Q: How does a nanobody grip a surface of helices and loops where acidic side chains and lysines surround a few hydrophobic residues? Burying those charges costs them water, so they need partners. The target is a YhbY family RNA-binding protein from Clostridia, or possibly one domain of it.

Target: MITGKKRARLRAMANGIRPVVNIGKDGINETVLASIEDALEARELIKINVMENSPISIKDAIDLITEKLKAEPIQVIGKRFVIYRRSTRKPRIEV

Starting nanobody: QVQLQESGGGLVQPGGSLRLSCAASGSLFRINSLGWYRQPPGKQREWVATILTSGKAIYADSVKGRFAISRDNAKNTVYLQMNDLKPEDTAVYYCNAGRGRDISWGQGTQVTVSS

Predicted structure:
């Protein structure tokens, strides 16, 4: 769990990042989860877009992904959300 | 390799119920997630539900409140209870199991909802 000050810092950083993963019509499967895992290890702080054609709500997507991948939810704006997980291989974000 | 076998499909009238089963066999240890997909006639396959080892489940909006996914971790089996079935639920139902990038699919079981 990250502290309130660290969370606020991550939210500020999140404003400047682009979505790197899209959740589409196939919902969340192992291929999507693997892509998110790779993105978390590479970038630690990532933005995910739930596309208009997706059959999944953003709340359900956040709950599943953060539980499965042990990531922290940072921010939700519209159909986009931001999650954080410290990289085990190459930490990049000082929090 | 993990083998997945669906069962429980059949012909049912609108408003009826069916329970699908998906049993995993083979060498896949610690299946992390299990899911159900369906392919309606002449359409692309669509996601129905996913369940994690924790028992946490998530559903497509079109089946919420009518379908319930569950799992028996000791038997490495997942179930899909389908209630209040409608003609639009007619499809071949596939289960899917994965751990990371190792994804396995079953052969499918036909569900037909018709008068």
């Amino acid at each position: 769990m990250i502290t309130g000050k660290k969370r606020a810092r991550l939210r500020a950083m999140a404003n400047g990042i682009r979505p790197v993963v899209n959740i589409g019509k196939d919902g969340i499967n192992e291929t999507v989860l693997a892509s998110i895992e790779d993105a978390l290890e590479a970038r630690e702080l990532i933005k995910i877009n739930v596309m208009e054609n997706s059959p999944i709500s953003i709340k359900d997507a956040i709950d599943l992904i953060t539980e499965k991948l042990k990531a922290e939810p940072i921010q939700v704006i519209g159909k986009r959300f931001v999650i954080y997980r410290r990289s085990t291989r190459k930490p990049r974000i000082e929090v | 390799q993990v083998q997945l076998q669906e069962s429980g499909g059949g012909l049912v009238q609108p408003g009826g119920s069916l329970r699908l089963s998906c049993a995993a066999s083979g060498s896949l240890f610690r299946i992390n997630s299990l899911g159900w997909y369906r392919q309606p006639p002449g359409k692309q396959r669509e996601w129905v539900a996913t369940i994690l080892t924790s028992g946490k489940a998530i559903y497509a909006d079109s089946v919420k409140g009518r379908f319930a996914i569950s799992r028996d971790n000791a038997k490495n089996t997942v179930y899909l209870q389908m209630n209040d079935l409608k003609p639009e639920d007619t499809a071949v139902y596939y289960c899917n199991a994965g751990r990371g990038r190792d994804i396995s699919w079953g052969q499918g079981t036909q569900v037909t909802v018709s008068s």

A: It needs a fit in both shape and charge. Every structure and outcome here is computed from a model of the complex, not measured. Numbering runs sequentially along each chain, without an antibody scheme, and mutations are always in the binder.

Q: The starting design is the current lead. Its T50 hydrogen-bonds to the target's I28 backbone, G98 grazes target E30, and G100's backbone bonds to E30. What do T50S, G98Q and G100E do?

A: Predicted binding is reduced, and no reliable pose emerges. A glutamate beside E30 may be repelled, but the mutations cannot be judged separately.

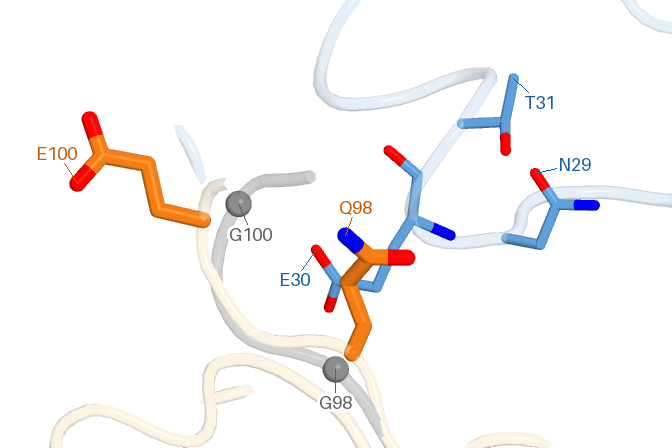
G98Q and G100E overlaid on the earlier pose near target N29, E30 and T31, with old side chains gray, new ones orange and target residues blue. The close-ups each come from a single predicted structure, whose polar contacts are dashed; the text counts only contacts that most of the models share.

Q: What about K56N, G98H and I103Y? Binder K56 rests against target D63 and E67, while G98 and I103 brush target E30.

A: This mutant is predicted to be harmful, and its placement is uncertain. Losing a positive charge beside acids, or crowding CDR3, could be responsible.

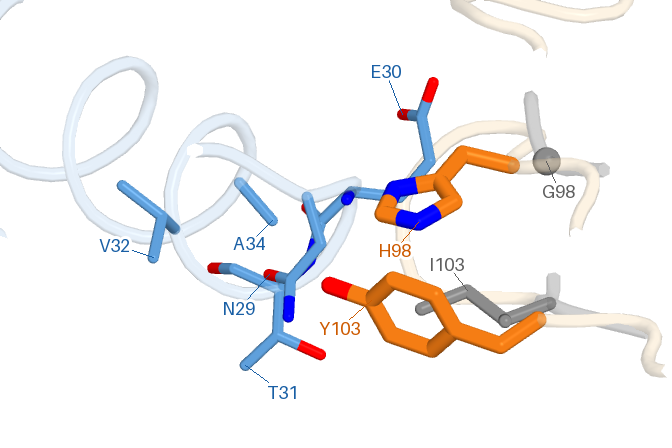
I103Y and G98H overlaid on the earlier pose near target E30 and T31.

Q: And G98N alone, at that light contact with target E30?

A: The predicted effect is negative, again without a dependable pose. CDR3 may need glycine's small size or backbone freedom here.

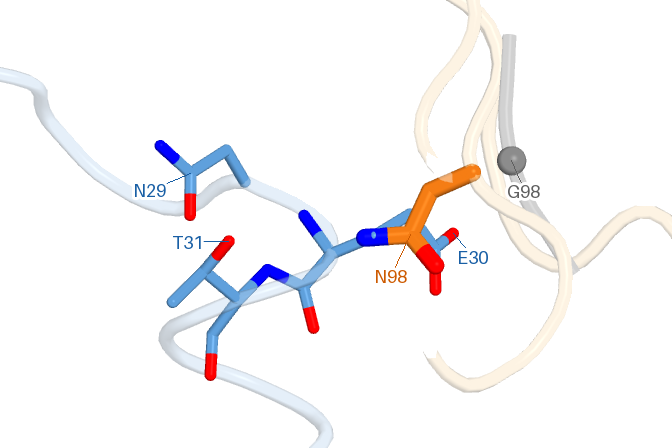
G98N overlaid on the earlier pose near target N29, E30 and T31.

Q: L34V shortens a CDR1 residue that has no steady target contact. What happens?

A: Predicted binding is greatly improved, making this the current lead. V34 makes no steady contact either, but the pose shifts. Binder S33 trades target E30 for K68, and framework Y37 and R45 engage target N29. Binder T50 loses its bond to target I28, and W47 its packing on target D26. The effect seems indirect, perhaps through repacking beneath the loops.

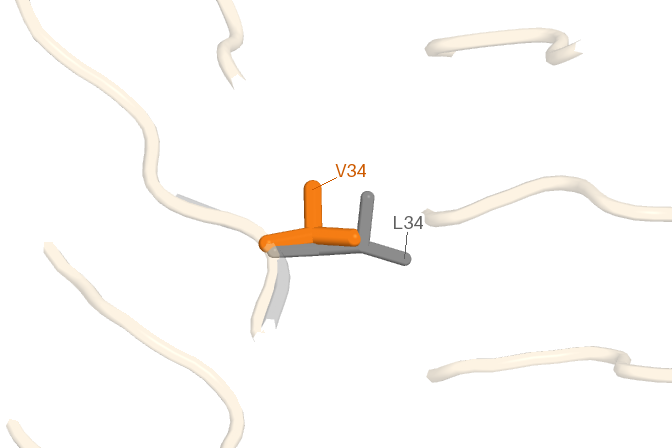
L34V with the two binders superposed and no target residue near enough to draw.

Q: Binder S33 now bonds to target K68, T50 touches target L64, and R99 lies against target K68 and K70. How do S33N, T50Y and R99Y fare?

A: They are predicted to be very damaging. The new residues keep similar neighbors, but framework R45, E46 and W47 lose contacts with target N29 and D26. Added bulk may lever the framework away, outweighing any relief of repulsion from K70.

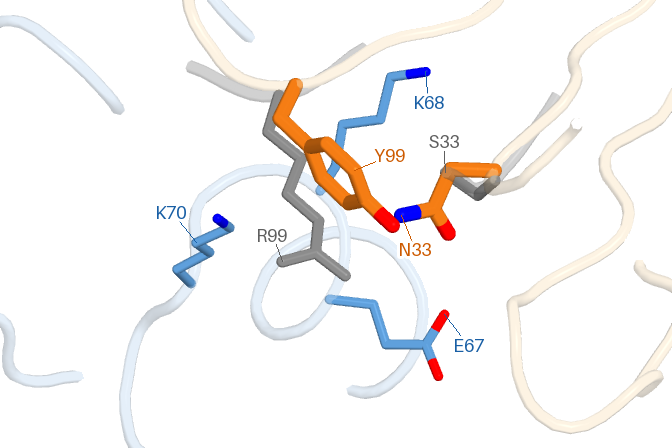
R99Y and S33N near target E67, K68 and K70.

Q: Binder S33 and N96 both hydrogen-bond to target K68, and K56 forms salt bridges with target D60 and D63. What of S33K, K56H and N96Y?

A: They are predicted to diminish binding. In a different pose, K33 pairs with target D63, H56 meets target I56, and Y96 skims target E67. The new salt bridge apparently cannot replace what is lost.

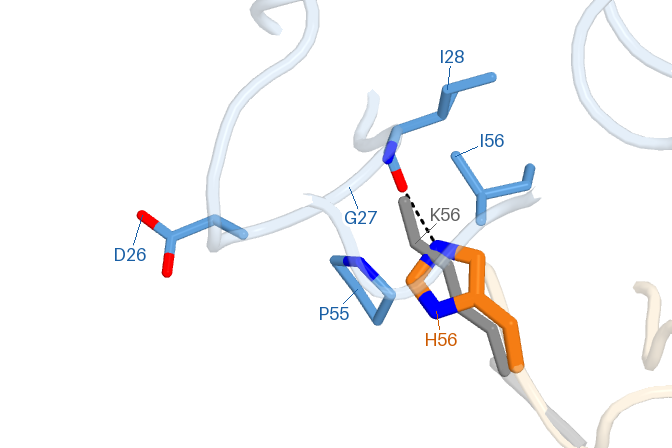
K56H with the two binders superposed, near target D26, P55 and I56.

Q: Take T53S, G100M and R101F. Binder T53 bonds to target E67, G100 bonds backbone to backbone with target K68, and R101 lies against target E37.

A: The predicted effect is strongly negative, leaving no trustworthy pose. Hydrophobic side chains may be poor company for the acidic E37.

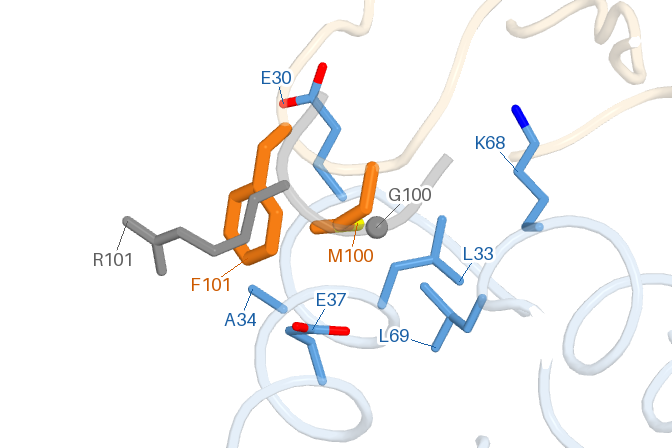
G100M and R101F near target E37, K68 and L69.

Q: What about L52F, N96K and R99Q? Binder L52 rests on target D63 and E67, N96 bonds to target K68, and R99 adjoins K68 and K70.

A: Predicted binding is sharply reduced, and the docking is unresolved. Lysine at 96 would face another positive charge, and phenylalanine may crowd the helix.

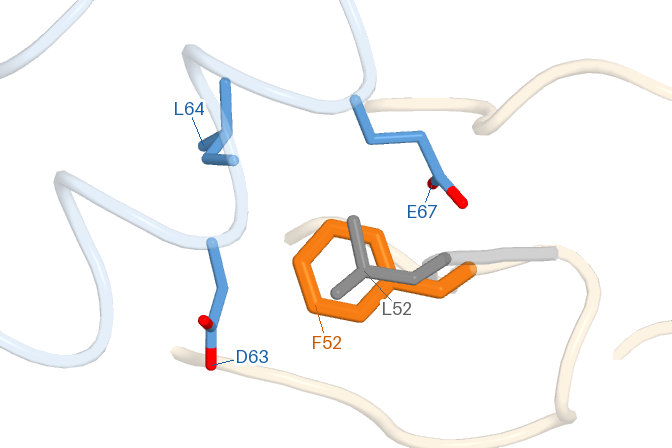
L52F overlaid on the earlier pose near target D63, L64 and E67.

Q: Suppose L52F comes with K56G and G100D. These positions touch target E67, the D60 and D63 pair, and K68, respectively.

A: The combination is predicted to be very harmful, with no settled pose. Glycine cannot form the lysine's salt bridges, and aspartate may repel target E37. The role of L52F stays unclear.

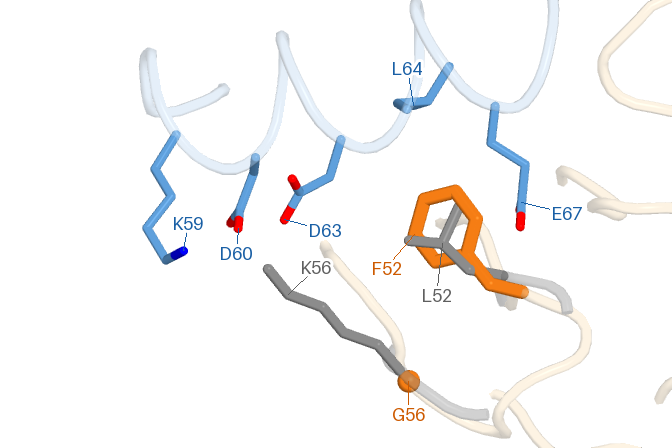
L52F and K56G overlaid on the earlier pose near target D60, D63 and E67.

Q: And K56R, I58K and A97Q? Binder K56 pairs with target D60 and D63, I58 sits against target I56 and D60, and A97 grazes target K68.

A: They are predicted to diminish binding greatly, and no convincing complex forms. Arginine preserves the charge, so suspicion falls more on lysine at a hydrophobic contact or crowding at 97.

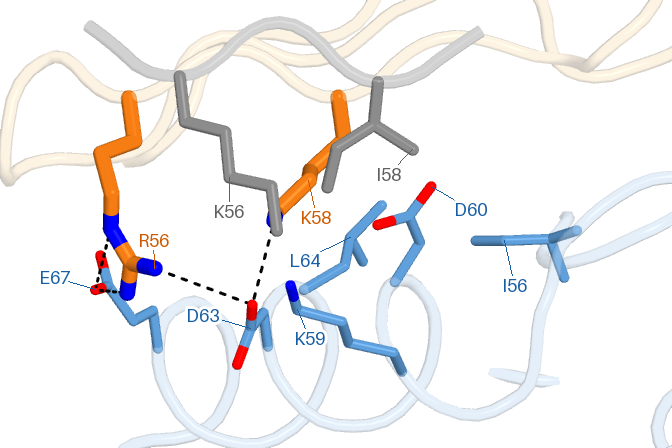
I58K and K56R near target I56, D60 and D63.

Q: Consider S54N, Y59V and G100S. Binder S54 and Y59 only brush target E67 and P55, respectively, while G100 bonds to target K68's backbone.

A: This mutant is predicted to be helpful and becomes the current lead. S100 keeps the backbone bond and adds a hydrogen bond to target E37, while N54 and V59 touch little. Binder A60 settles against target P55, T53 loses its packing on E67, and R99 eases away from K70's like charge. The small hydroxyl plausibly helps, though it is not tested alone.

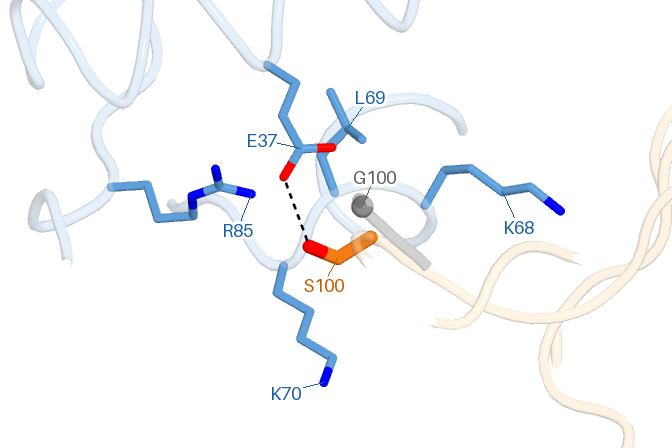
G100S near target E37, K68 and L69.

Q: I58V removes one carbon from the residue against target I56 and D60. Does it matter?

A: Yes, it is predicted to be highly damaging. V58 touches the same residues, and binder T53 even regains its packing on E67. The contacts don't explain the loss, though valine may fill the space less snugly.

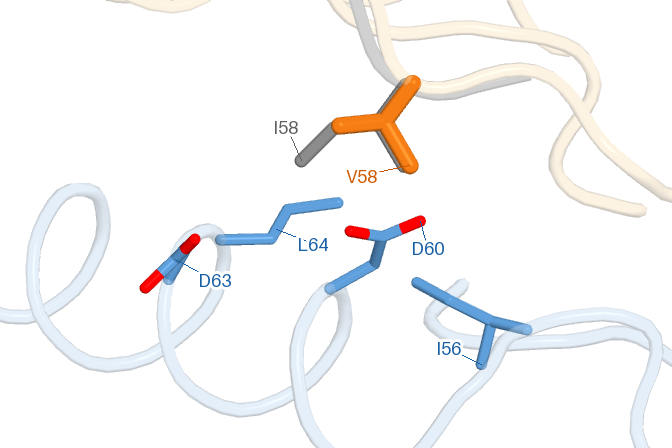
I58V near target I56, D60 and L64.

Q: What do N32Y, S33Q and I103D do? Binder N32 has no steady contact, S33 touches target E67 and bonds to K68, and I103 leans on K68.

A: They are predicted to boost binding, and the current lead now carries them. D103 forms a salt bridge with K68. Q33 reaches target L64's backbone and E67 with hydrogen bonds while lying against K68, and Y32 stays unengaged. Binder R101 gains a salt bridge with target D38, though R99 leaves K68. Better pairing of polar groups is a likely reason, but no single mutation can take the credit.

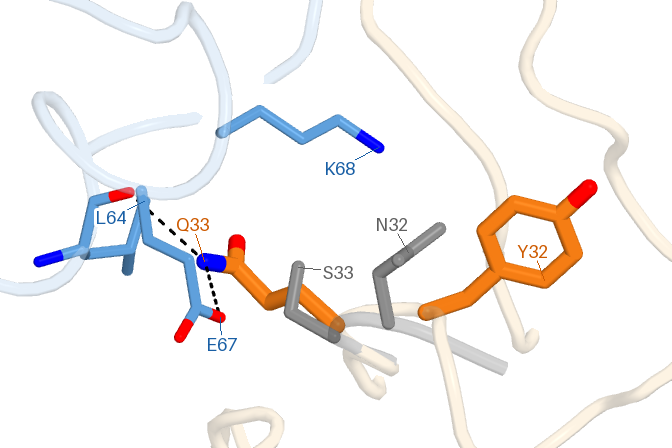
S33Q and N32Y near target L64, E67 and K68.

Q: Binder N96 and G98's backbone bond to target K68, and R101 pairs with target E37 and D38. What about N96L, G98S and R101S?

A: Predicted binding is much reduced. L96 loses contact, S98 merely touches K68, and S101 scarcely reaches E37. Binder S100 gains a bond to K68, but R45 loses contacts with target N29 and E30. Depriving charged target residues of partners probably explains the drop.

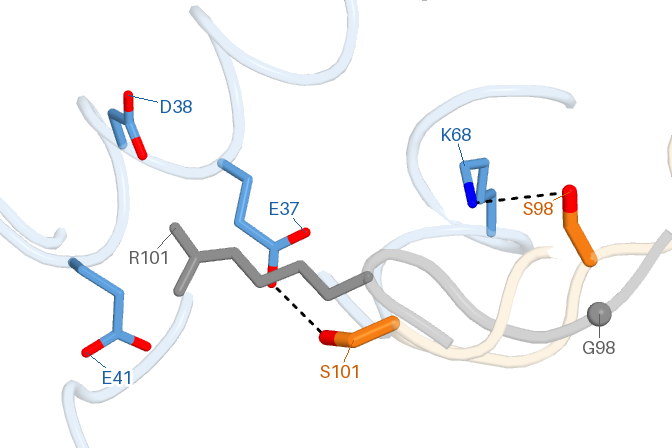
R101S and G98S near target E37, D38 and K68.

Q: And N96F alone, replacing the amide that bonds to target K68?

A: The predicted effect is heavily negative, with no reliable pose. The ring cannot supply that hydrogen bond and may be too large.

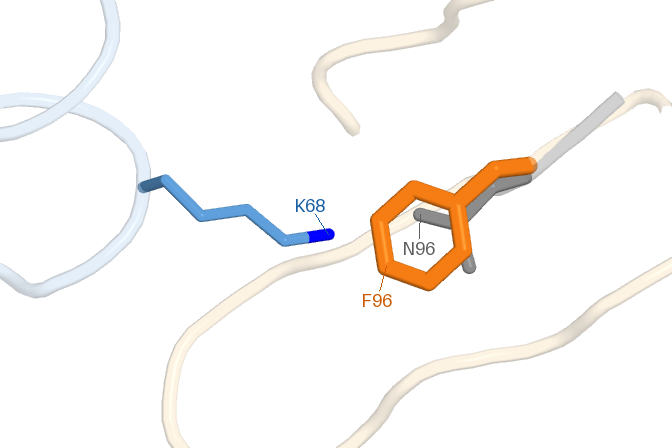
N96F overlaid on the earlier pose near target K68.

Q: How does G98F fare, where the binder's backbone bonds to target K68?

A: It is predicted to be very harmful, and the placement becomes uncertain. As with asparagine earlier, a side chain may crowd or reshape the loop.

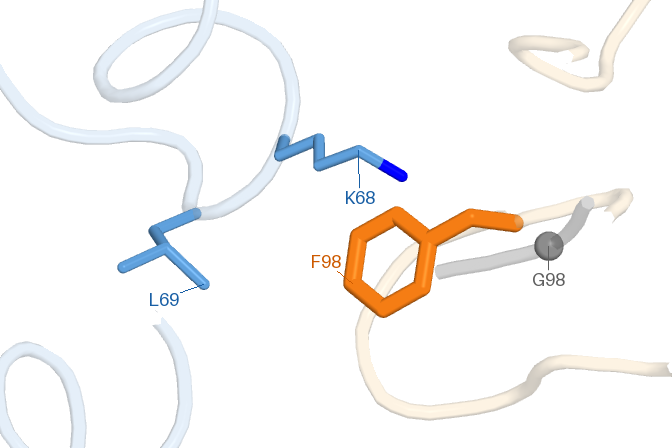
G98F near target K68 and L69.

Q: What does I58P do at the contact with target I56 and D60?

A: It is predicted to diminish binding severely. P58 keeps D60 but loses I56. Binder S100 picks up target L69, while K56 and R101 lose salt bridges to target D60 and D38, respectively. Proline probably leaves a gap and may distort the strand.

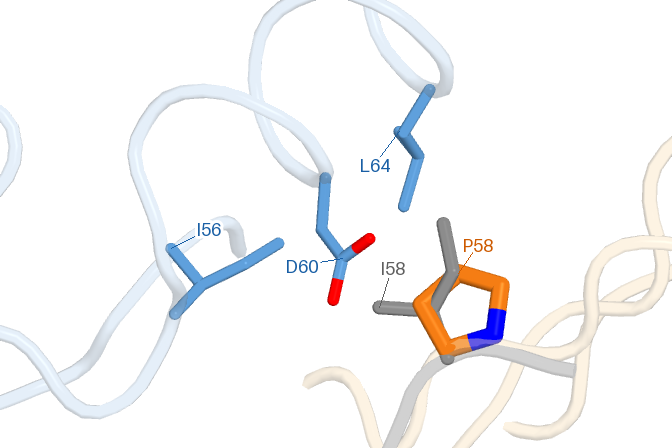
I58P near target I56, D60 and L64.

Q: And I58Y, N96K and D103N? Binder I58 covers target I56, while N96 and D103 both hold target K68.

A: Predicted binding is greatly reduced, with no credible pose. K68 would lose an acidic partner and gain a positive neighbor, and tyrosine may overfill the space at 58.

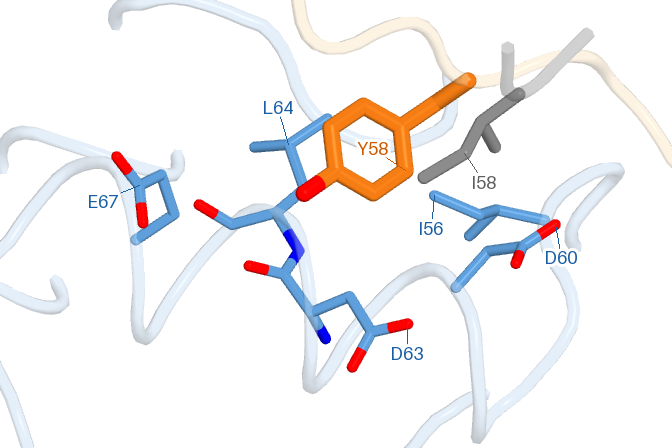
I58Y near target I56, D60 and L64.

Q: What about N96P, in place of the asparagine bonded to target K68?

A: It is predicted to be very damaging, and no clear pose remains. Proline removes the side-chain amide and may strain the base of CDR3.

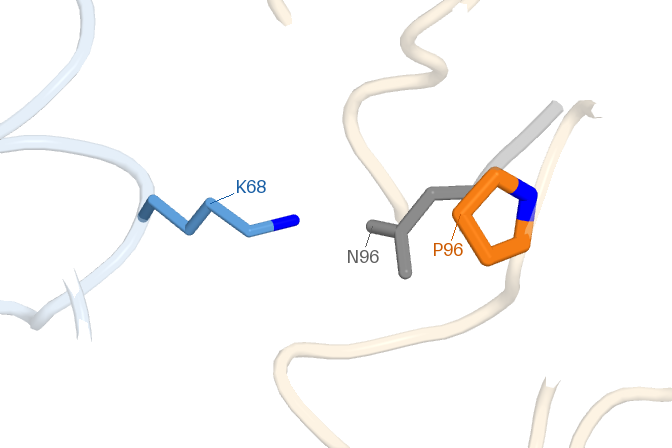
N96P near target K68.

Q: Which design comes out best overall?

A: The one carrying L34V, then S54N, Y59V and G100S, then N32Y, S33Q and I103D. Its predicted binding is greatly improved over the start, and its modelled interface is confident.

Final nanobody: QVQLQESGGGLVQPGGSLRLSCAASGSLFRIYQVGWYRQPPGKQREWVATILTNGKAIVADSVKGRFAISRDNAKNTVYLQMNDLKPEDTAVYYCNAGRSRDDSWGQGTQVTVSS

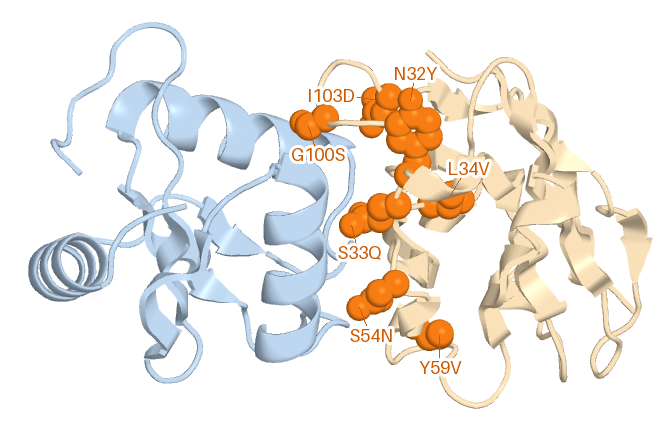
The final complex, with the target pale blue, the binder pale orange and side chains that differ from the start as orange spheres.

Q: So what does this target want from a binder?

A: The predictions favor surrounding target K68 with polar partners: binder N96, the backbone of G98, an acid at 103, and Q33 alongside. The target's acids suit positive charges or hydrogen-bond donors, with binder K56 facing D60 and D63, T53 facing E67, and S100 and R101 facing the E37 and D38 patch. Several of these preferences rest on combined mutations and are less certain.

Hydrophobic fit matters too. The models favor isoleucine at binder 58 against target I56, and valine at 34, which seems to set the pose indirectly. Framework Y37, R45 and W47 hold the target's stretch from D26 to E30, with W47 also covering P55, I56 and L64.

The predictions argue against adding a side chain at 98, replacing the asparagine at 96, shrinking or enlarging residue 58, and stripping the positive charges that face the target's acids.